# Fitting a minibinder to a strand and its flanking helices in BWY84_00883

A methionine sits on a helix of the putative bacterial regulatory protein BWY84_00883, beside an isoleucine-rich strand whose backbone is available for pairing. This surface was the target for a 63-residue minibinder.

Target sequence: MELLNLGFDNAVVAARVISIIAVNSTPVRRMIETAENAGRLIDATHGKKVKSVVITDSGHYIISAIQPETLAARAEVLKQGQEKKPVKEPVKEKPKEPDKK

Starting binder sequence: MKKIEYEDGTLFIEKRGKNKYFYFFDKNGEFVFEIILLNLEDKRFRKLFLKILKELIKIFKEQ

Computed backbone of the complex, before any changes:
Amino acid sequence: MELLNLGFDNAVVAARVISIIAVNSTPVRRMIETAENAGRLIDATHGKKVKSVVITDSGHYIISAIQPETLAARAEVLKQGQEKKPVKEPVKEKPKEPDKK
Amino acid sequence: MKKIEYEDGTLFIEKRGKNKYFYFFDKNGEFVFEIILLNLEDKRFRKLFLKILKELIKIFKEQ
């Protein structure tokens, strides 16, 4: 079971993630407000600027300070099980070792 | 890149690996939102994603 890192020790089961939305327009910000008012918002930003909304199959909206392109690249690597270098890599751990089969 | 016409704008779709990127532009060609669909093979996820996409378009229309 693969976990998608959302920053600040927050993670979500990657297989439950339906969609990632860039927080860069008014419709998206309003969608976040609706989810918050409905009690469906989970804040994984730790007070940092919201850059992404991660939506799960349970209907929860998780806001993250990690860029949407970065989260999407992480999710793709987890699903493929192969090494892939994203164009932008905010996680600066040691070089990611490919999963051996 | 695929192109789908909607009454309020145009949706562009690009597949990158196992993900699909959706870009919505209004009737004037102005960018409105970007949404990424994961897990393309799950029919339940497609149905849930379509609801999310429709909600975004609805919110855009109400502005």
């Amino acid at each position: 079971m693969e976990l998608l890192n959302l920053g600040f020790d927050n993670a979500v089961v990657a297989a439950r993630v339906i969609s990632i939305i860039a927080v860069n327009s008014t419709p998206v910000r309003r969608m976040i407000e609706t989810a918050e008012n409905a009690g469906r918002l989970i804040d994984a930003t730790h007070g940092k600027k919201v850059k992404s909304v991660v939506i799960t199959d349970s209907g929860h909206y998780i806001i993250s300070a990690i860029q949407p392109e970065t989260l999407a690249a992480r999710a793709e690597v987890l699903k493929q099980g192969q090494e892939k270098k994203p164009v932008k890599e905010p996680v600066k751990e040691k070089p990611k070792e490919p999963d051996k089969k | 890149m695929k192109k789908i016409e909607y009454e309020d704008g145009t949706l562009f779709i690009e597949k990158r690996g196992k993900n699909k990127y959706f870009y919505f532009f209004d009737k004037n060609g102005e960018f409105v939102f970007e949404i990424i669909l994961l897990n393309l093979e799950d029919k339940r996820f497609r149905k849930l994603f379509l609801k999310i996409l429709k909600e975004l378009i609805k919110i855009f229309k109400e502005q």

Every structure and binding effect described here was predicted by computer, and none was measured.

In the starting model, the binder's fourth strand paired with the target's strand, with backbone hydrogen bonds joining binder E34 and I36 to target A22 and I20. The binder's helix lay across the methionine, target M31. Each design was made from the running best, initially the starting binder, and all mutations were in the binder.

## The paired strand and the binder's helix

The first design combined F33N, N39S and Q63L. On the fourth strand, F33 had only grazed target S25 and V28. In the following loop, N39 had hydrogen-bonded to target K79 and the backbone of V17, while the terminal Q63 had rested against target T26 and P27. This variant was predicted to bind far less tightly than the running best and was dropped.

N33 formed hydrogen bonds to target S25 and the backbones of A22 and N24, but S39 lost the asparagine's bonds and L63 kept only target P27. Binder I35 and I36 also lost packing against the target strand. The new polar contacts may have come at the expense of a well-seated strand and loop, although no single mutation can be blamed.

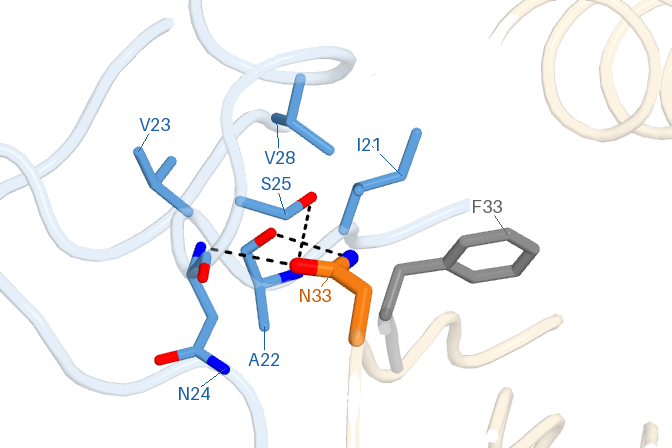
F33N near target A22, N24, S25 and V28, with the old binder laid onto the new pose, the old side chain in gray, the new one in orange and target residues in blue. Each close-up shows one of several predicted models, with close polar atoms joined by dashes; the description keeps to bonds found in a majority of the models.

K58E reversed the charge of a helix residue that had no lasting contact with the target. In the model, it left the binder about as potent at binding as the running best. The glutamate found no steady partner either, which probably explains the indifference. The mutation was not kept.

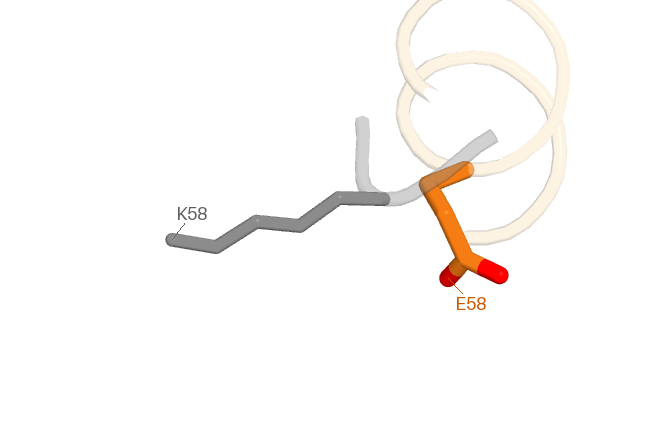
K58E on the binder's helix, with no target residue close enough to be drawn.

E55M replaced a helix glutamate that lay against target M31. With it applied, predicted binding was roughly maintained. The methionine touched the same residue, suggesting that glutamate's short hydrocarbon stretch already supplied what this contact needed. E55 stayed.

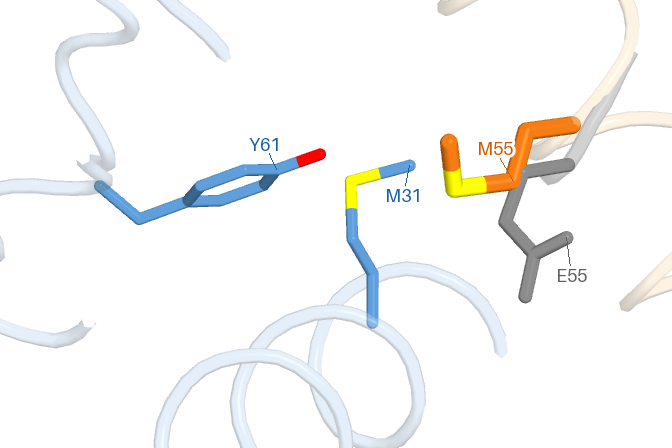
E55M beside target M31 and Y61.

I52E put a charge on the helix where isoleucine had nestled against target M31 and I55. The variant was expected to bind about as well as the running best. E52 gave up target M31, kept I55 and hydrogen-bonded to S19, while the binder's fourth strand lost contacts with target S19 and I20. The new bond may have offset those losses. This mutation was also set aside.

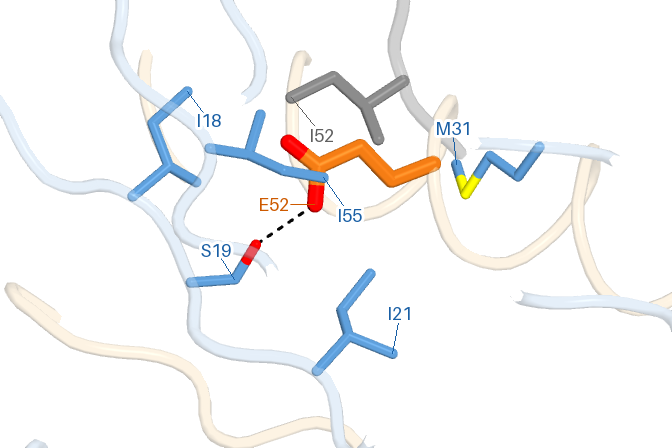
I52E among target I18, S19, I21, M31 and I55.

## In and around the fourth strand

The next design brought together N19Y, F31L and L38K. On the third strand, N19 had hydrogen-bonded to target K79. In the loops flanking the fourth strand, F31 had leaned on target N24, and L38 had packed against target V17, I18 and I20. Together, the mutations made the modelled binder far less potent at binding, and they were discarded.

Y19 traded its hydrogen bond for contact with target A75 and E76, and L31 merely brushed target N24 and K94. K38 kept the backbone pairing with target I18 and bonded to the backbone of A14, but packed only against V17. Placing a charge on that hydrophobic patch was a plausible cost, though it was not tested alone.

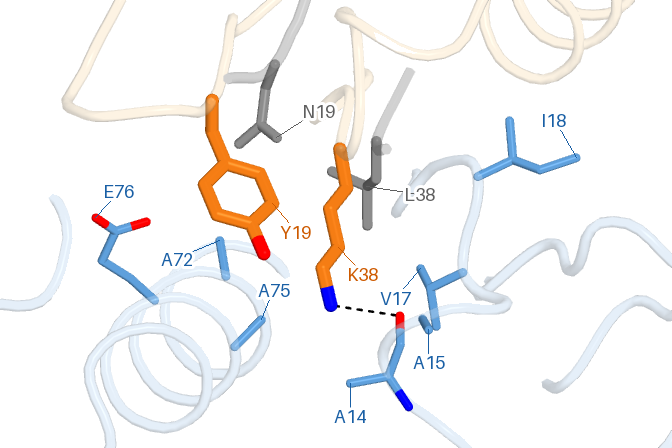
L38K and N19Y with target A14, V17, I18, A75 and E76.

F33W enlarged the strand residue that had lightly touched target S25 and V28. With this mutation, computed binding was sharply reduced, so F33 stayed. The tryptophan only skimmed target S25, P27 and V28, and binder I35 and I36 lost contacts with target S19. Those losses had been tolerated with I52E, so the contacts alone do not explain the drop.

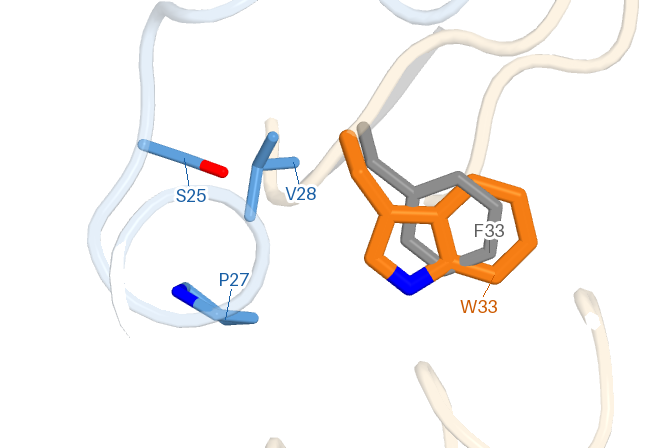
F33W near target S25, P27 and V28.

V32Y changed the neighboring strand residue, whose backbone hydrogen-bonded to target S25. The variant was predicted to bind much less tightly than the running best and was dropped. Y32 kept the bond and added packing against target P27, leaving no obvious culprit among the contacts. Valine branches close to the backbone and favors strands, so it may have suited the local shape better.

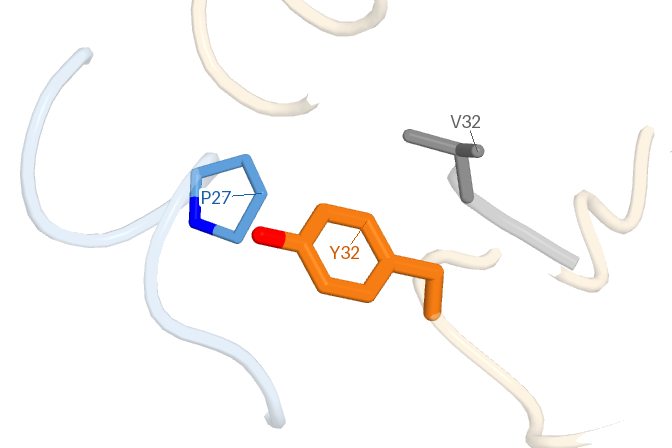
V32Y next to target P27.

## The target's helices

I59W put a bulky ring system on the binder's helix, where isoleucine had met target P27, R30 and M31. It rendered the binder far less potent at binding in the model and was not kept. W59 still touched target P27 and R30, but both it and binder E55 lost M31. Binder I36 also lost its hydrogen bond to target S19. The broad indole may have kept the two helices from settling together.

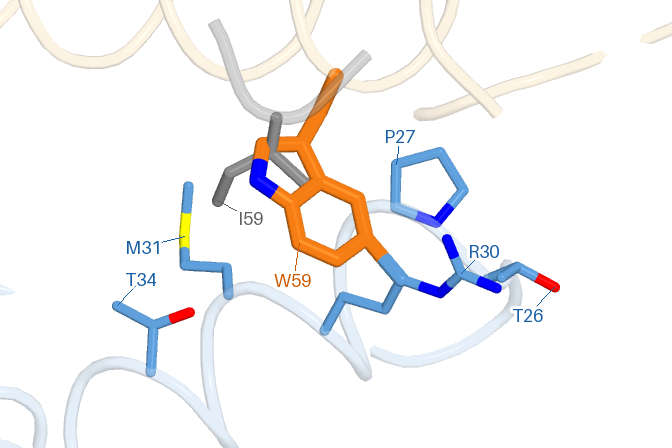
I59W facing target T26, P27, R30, M31 and T34.

R16Y altered a second-strand residue that had made only glancing contact with target E76. With it applied, predicted binding was essentially maintained. The tyrosine had no stable partner, although binder E14 gained a salt bridge to target K92 and binder K18 met target E76. Position 16 appeared peripheral, and the arginine remained.

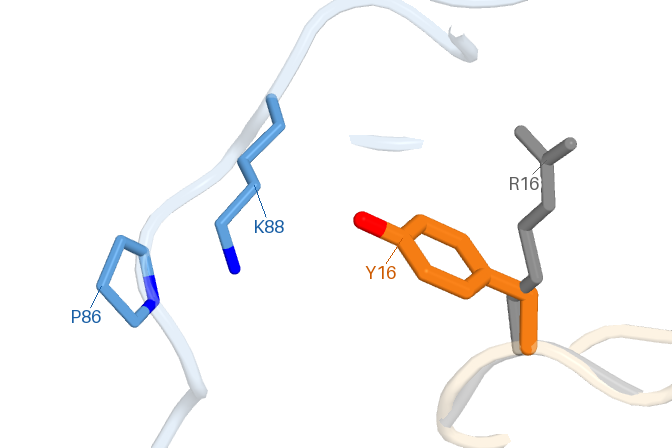
R16Y near target P86 and K88, with the old binder laid onto the new pose.

I59Y returned to the isoleucine that lay against target P27, R30 and M31. This variant was expected to bind about as well as the running best. Tyrosine preserved those contacts and added a hydrogen bond to target T34, while binder I36 again lost its bond to target S19. Keeping hold of target M31 may be what separated tyrosine from tryptophan. With no clear gain, I59 stayed.

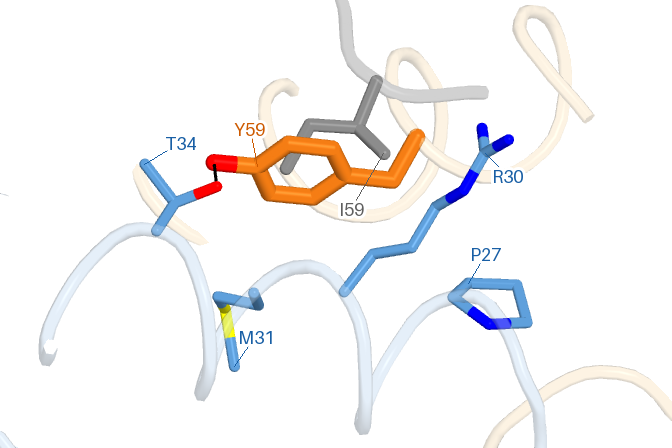
I59Y facing target P27, R30, M31 and T34.

## Along the target's strand

V32F, L48Y and F49N came together. V32 had bonded through its backbone to target S25. On the binder's helix, L48 had touched target I18 and D57, and F49 had covered target S19. The combination was computed to make the binder far less potent at binding and was discarded.

The binder could not be placed reliably, so its new contacts are unknown. A ring at position 32 had already fared poorly, and the helix mutations may have disturbed packing as well, but their effects cannot be separated.

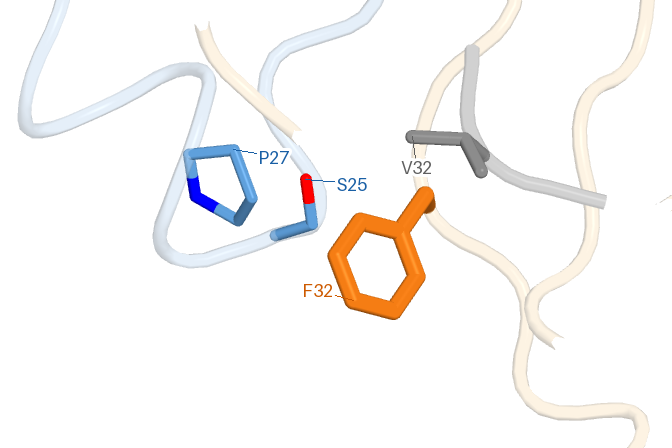
V32F with target S25 and P27.

Another design combined V32S, L38Y and F49H. The old residues had supplied, respectively, the backbone bond to target S25, packing against target V17, I18 and I20, and contact with target S19. With these mutations, predicted binding was greatly reduced, and none was kept. Again, no trustworthy arrangement of the complex emerged. Making two hydrophobic positions polar while enlarging another may have been more than the interface or fold could absorb.

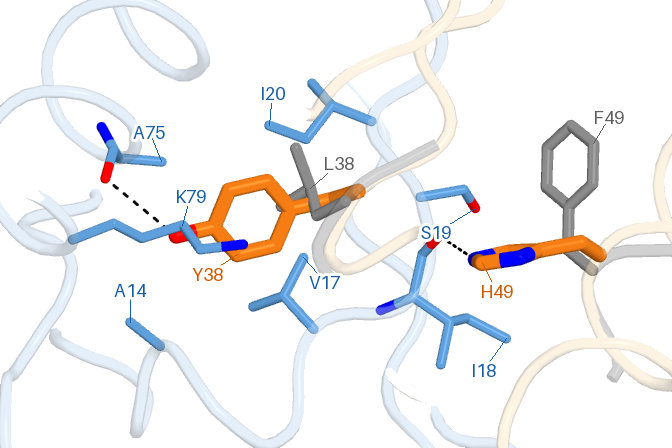
L38Y and F49H with target V17, I18, S19, I20 and K79.

L38I moved just a branch point in the loop leucine that sat against target V17, I18 and I20. The variant was predicted to bind more tightly and became the running best.

I38 retained the backbone pairing with target I18 and packed against V17, S19, I20 and A72. Binder N39 gained a hydrogen bond to the backbone of target A14 and binder K18 met target E76, although binder I36 lost its bond to target S19. Isoleucine's shape probably fitted the space between the target's strand and the helix carrying A72 better, while keeping it hydrophobic.

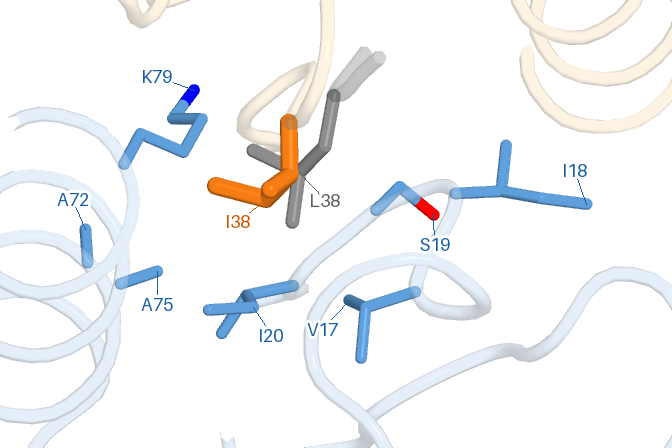
L38I among target V17, I18, S19, I20 and A72.

## The target's V17 loop and A72 helix

With I38 in place, F45W enlarged a helix residue that had contacted target A15, R16, V17, I18 and D57. In the model, it left the binder far less potent at binding, and it was dropped. Despite its size, W45 retained only target I18 and D57. Binder R44 lost its salt bridge to target D57, and binder I38 lost contact with target S19. The larger ring likely crowded this corner.

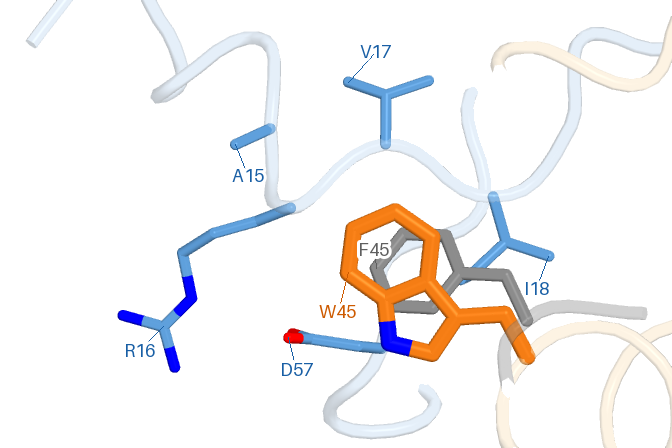
F45W beside target A15, R16, V17, I18 and D57.

K18S, N19Q and Y21W reworked the third strand and the loop before it. In the running best, K18 lay against target E76 and K79, N19 hydrogen-bonded to the backbone of target A72, and Y21 just reached that alanine. With all three applied, predicted binding was enhanced, and they were carried forward alongside I38.

S18 hydrogen-bonded to target E76 through both backbone and side chain while still touching K79. Q19 kept the bond to target A72 and added packing there, and W21 settled against target E69 and A72. Binder I36 regained its bond to target S19 but lost P68 and A72, and binder N39 lost its bond to target A14. A closer fit along this target helix may explain the gain, with credit belonging to the group.

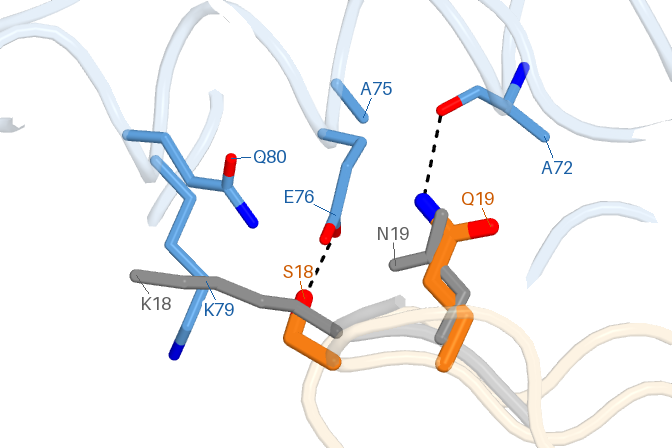
K18S and N19Q alongside target A72, A75, E76, K79 and Q80.

F45L shrank the helix phenylalanine that spanned target A15, R16, V17, I18 and D57. It was predicted to render the binder more potent at binding than the running best, and it was kept.

L45 itself only brushed target A15, V17, I18 and D57. Elsewhere, binder R44 gained packing against target D57, binder I52 reached target I18, and binder N39 recovered its bond to target A14, although binder I38 lost packing against target I18. Taken with the tryptophan result, this suggests that less bulk at position 45 let the surrounding interface settle.

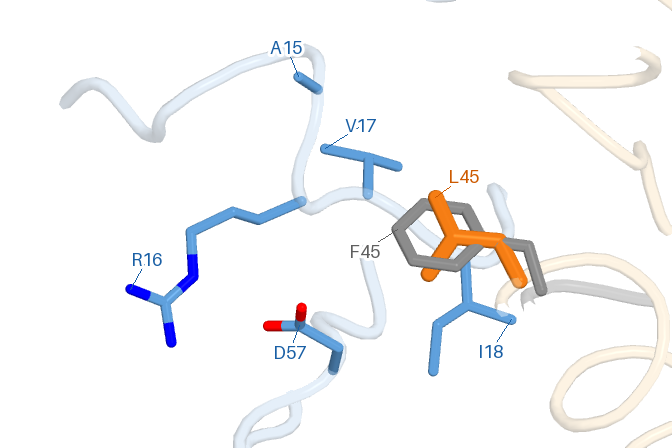
F45L beside target A15, R16, V17, I18 and D57.

## The whole interface

The best design overall carried K18S, N19Q, Y21W, L38I and F45L. It was predicted to bind far better than the starting binder, and its interface was modelled with confidence.

Final binder sequence: MKKIEYEDGTLFIEKRGSQKWFYFFDKNGEFVFEIILINLEDKRLRKLFLKILKELIKIFKEQ

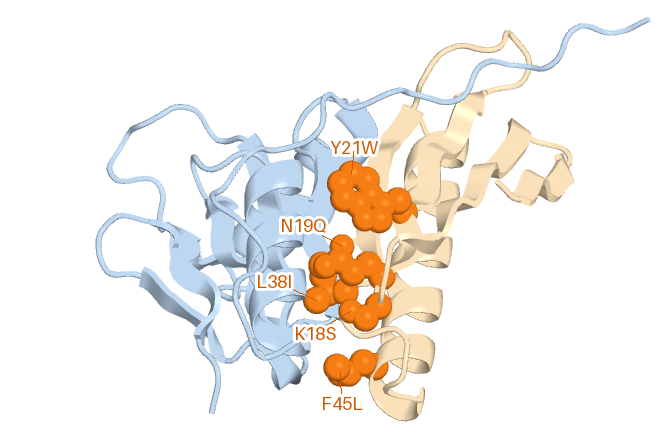
The final complex, with the target in pale blue, the binder in pale orange and the side chains that differ from the start as orange spheres.

The predictions favored a binder that paired its backbone at positions 34 and 36 with target A22 and I20, then surrounded that pairing with moderately sized hydrophobic side chains. Isoleucine was preferred at binder position 38 and leucine at 45. Nearby, the best design retained the hydrogen bonds of binder N39 and the salt bridge from binder R44 to target D57.

Binder I52, E55, L56 and I59 covered target M31, with glutamate tolerated at 52, methionine at 55 and tyrosine at 59. Against the target helix bearing A72 and E76, the favored combination was a small hydrogen-bonding residue at binder position 18, glutamine at 19 and tryptophan at 21.

The predictions argued against tryptophan at binder positions 33, 45 and 59 and tyrosine at 32. More polar replacements at 33, 38 and 49 also deserve caution, though they were tried only in combinations. On this surface, a side chain that left its neighbors well seated often appeared more useful than a larger one.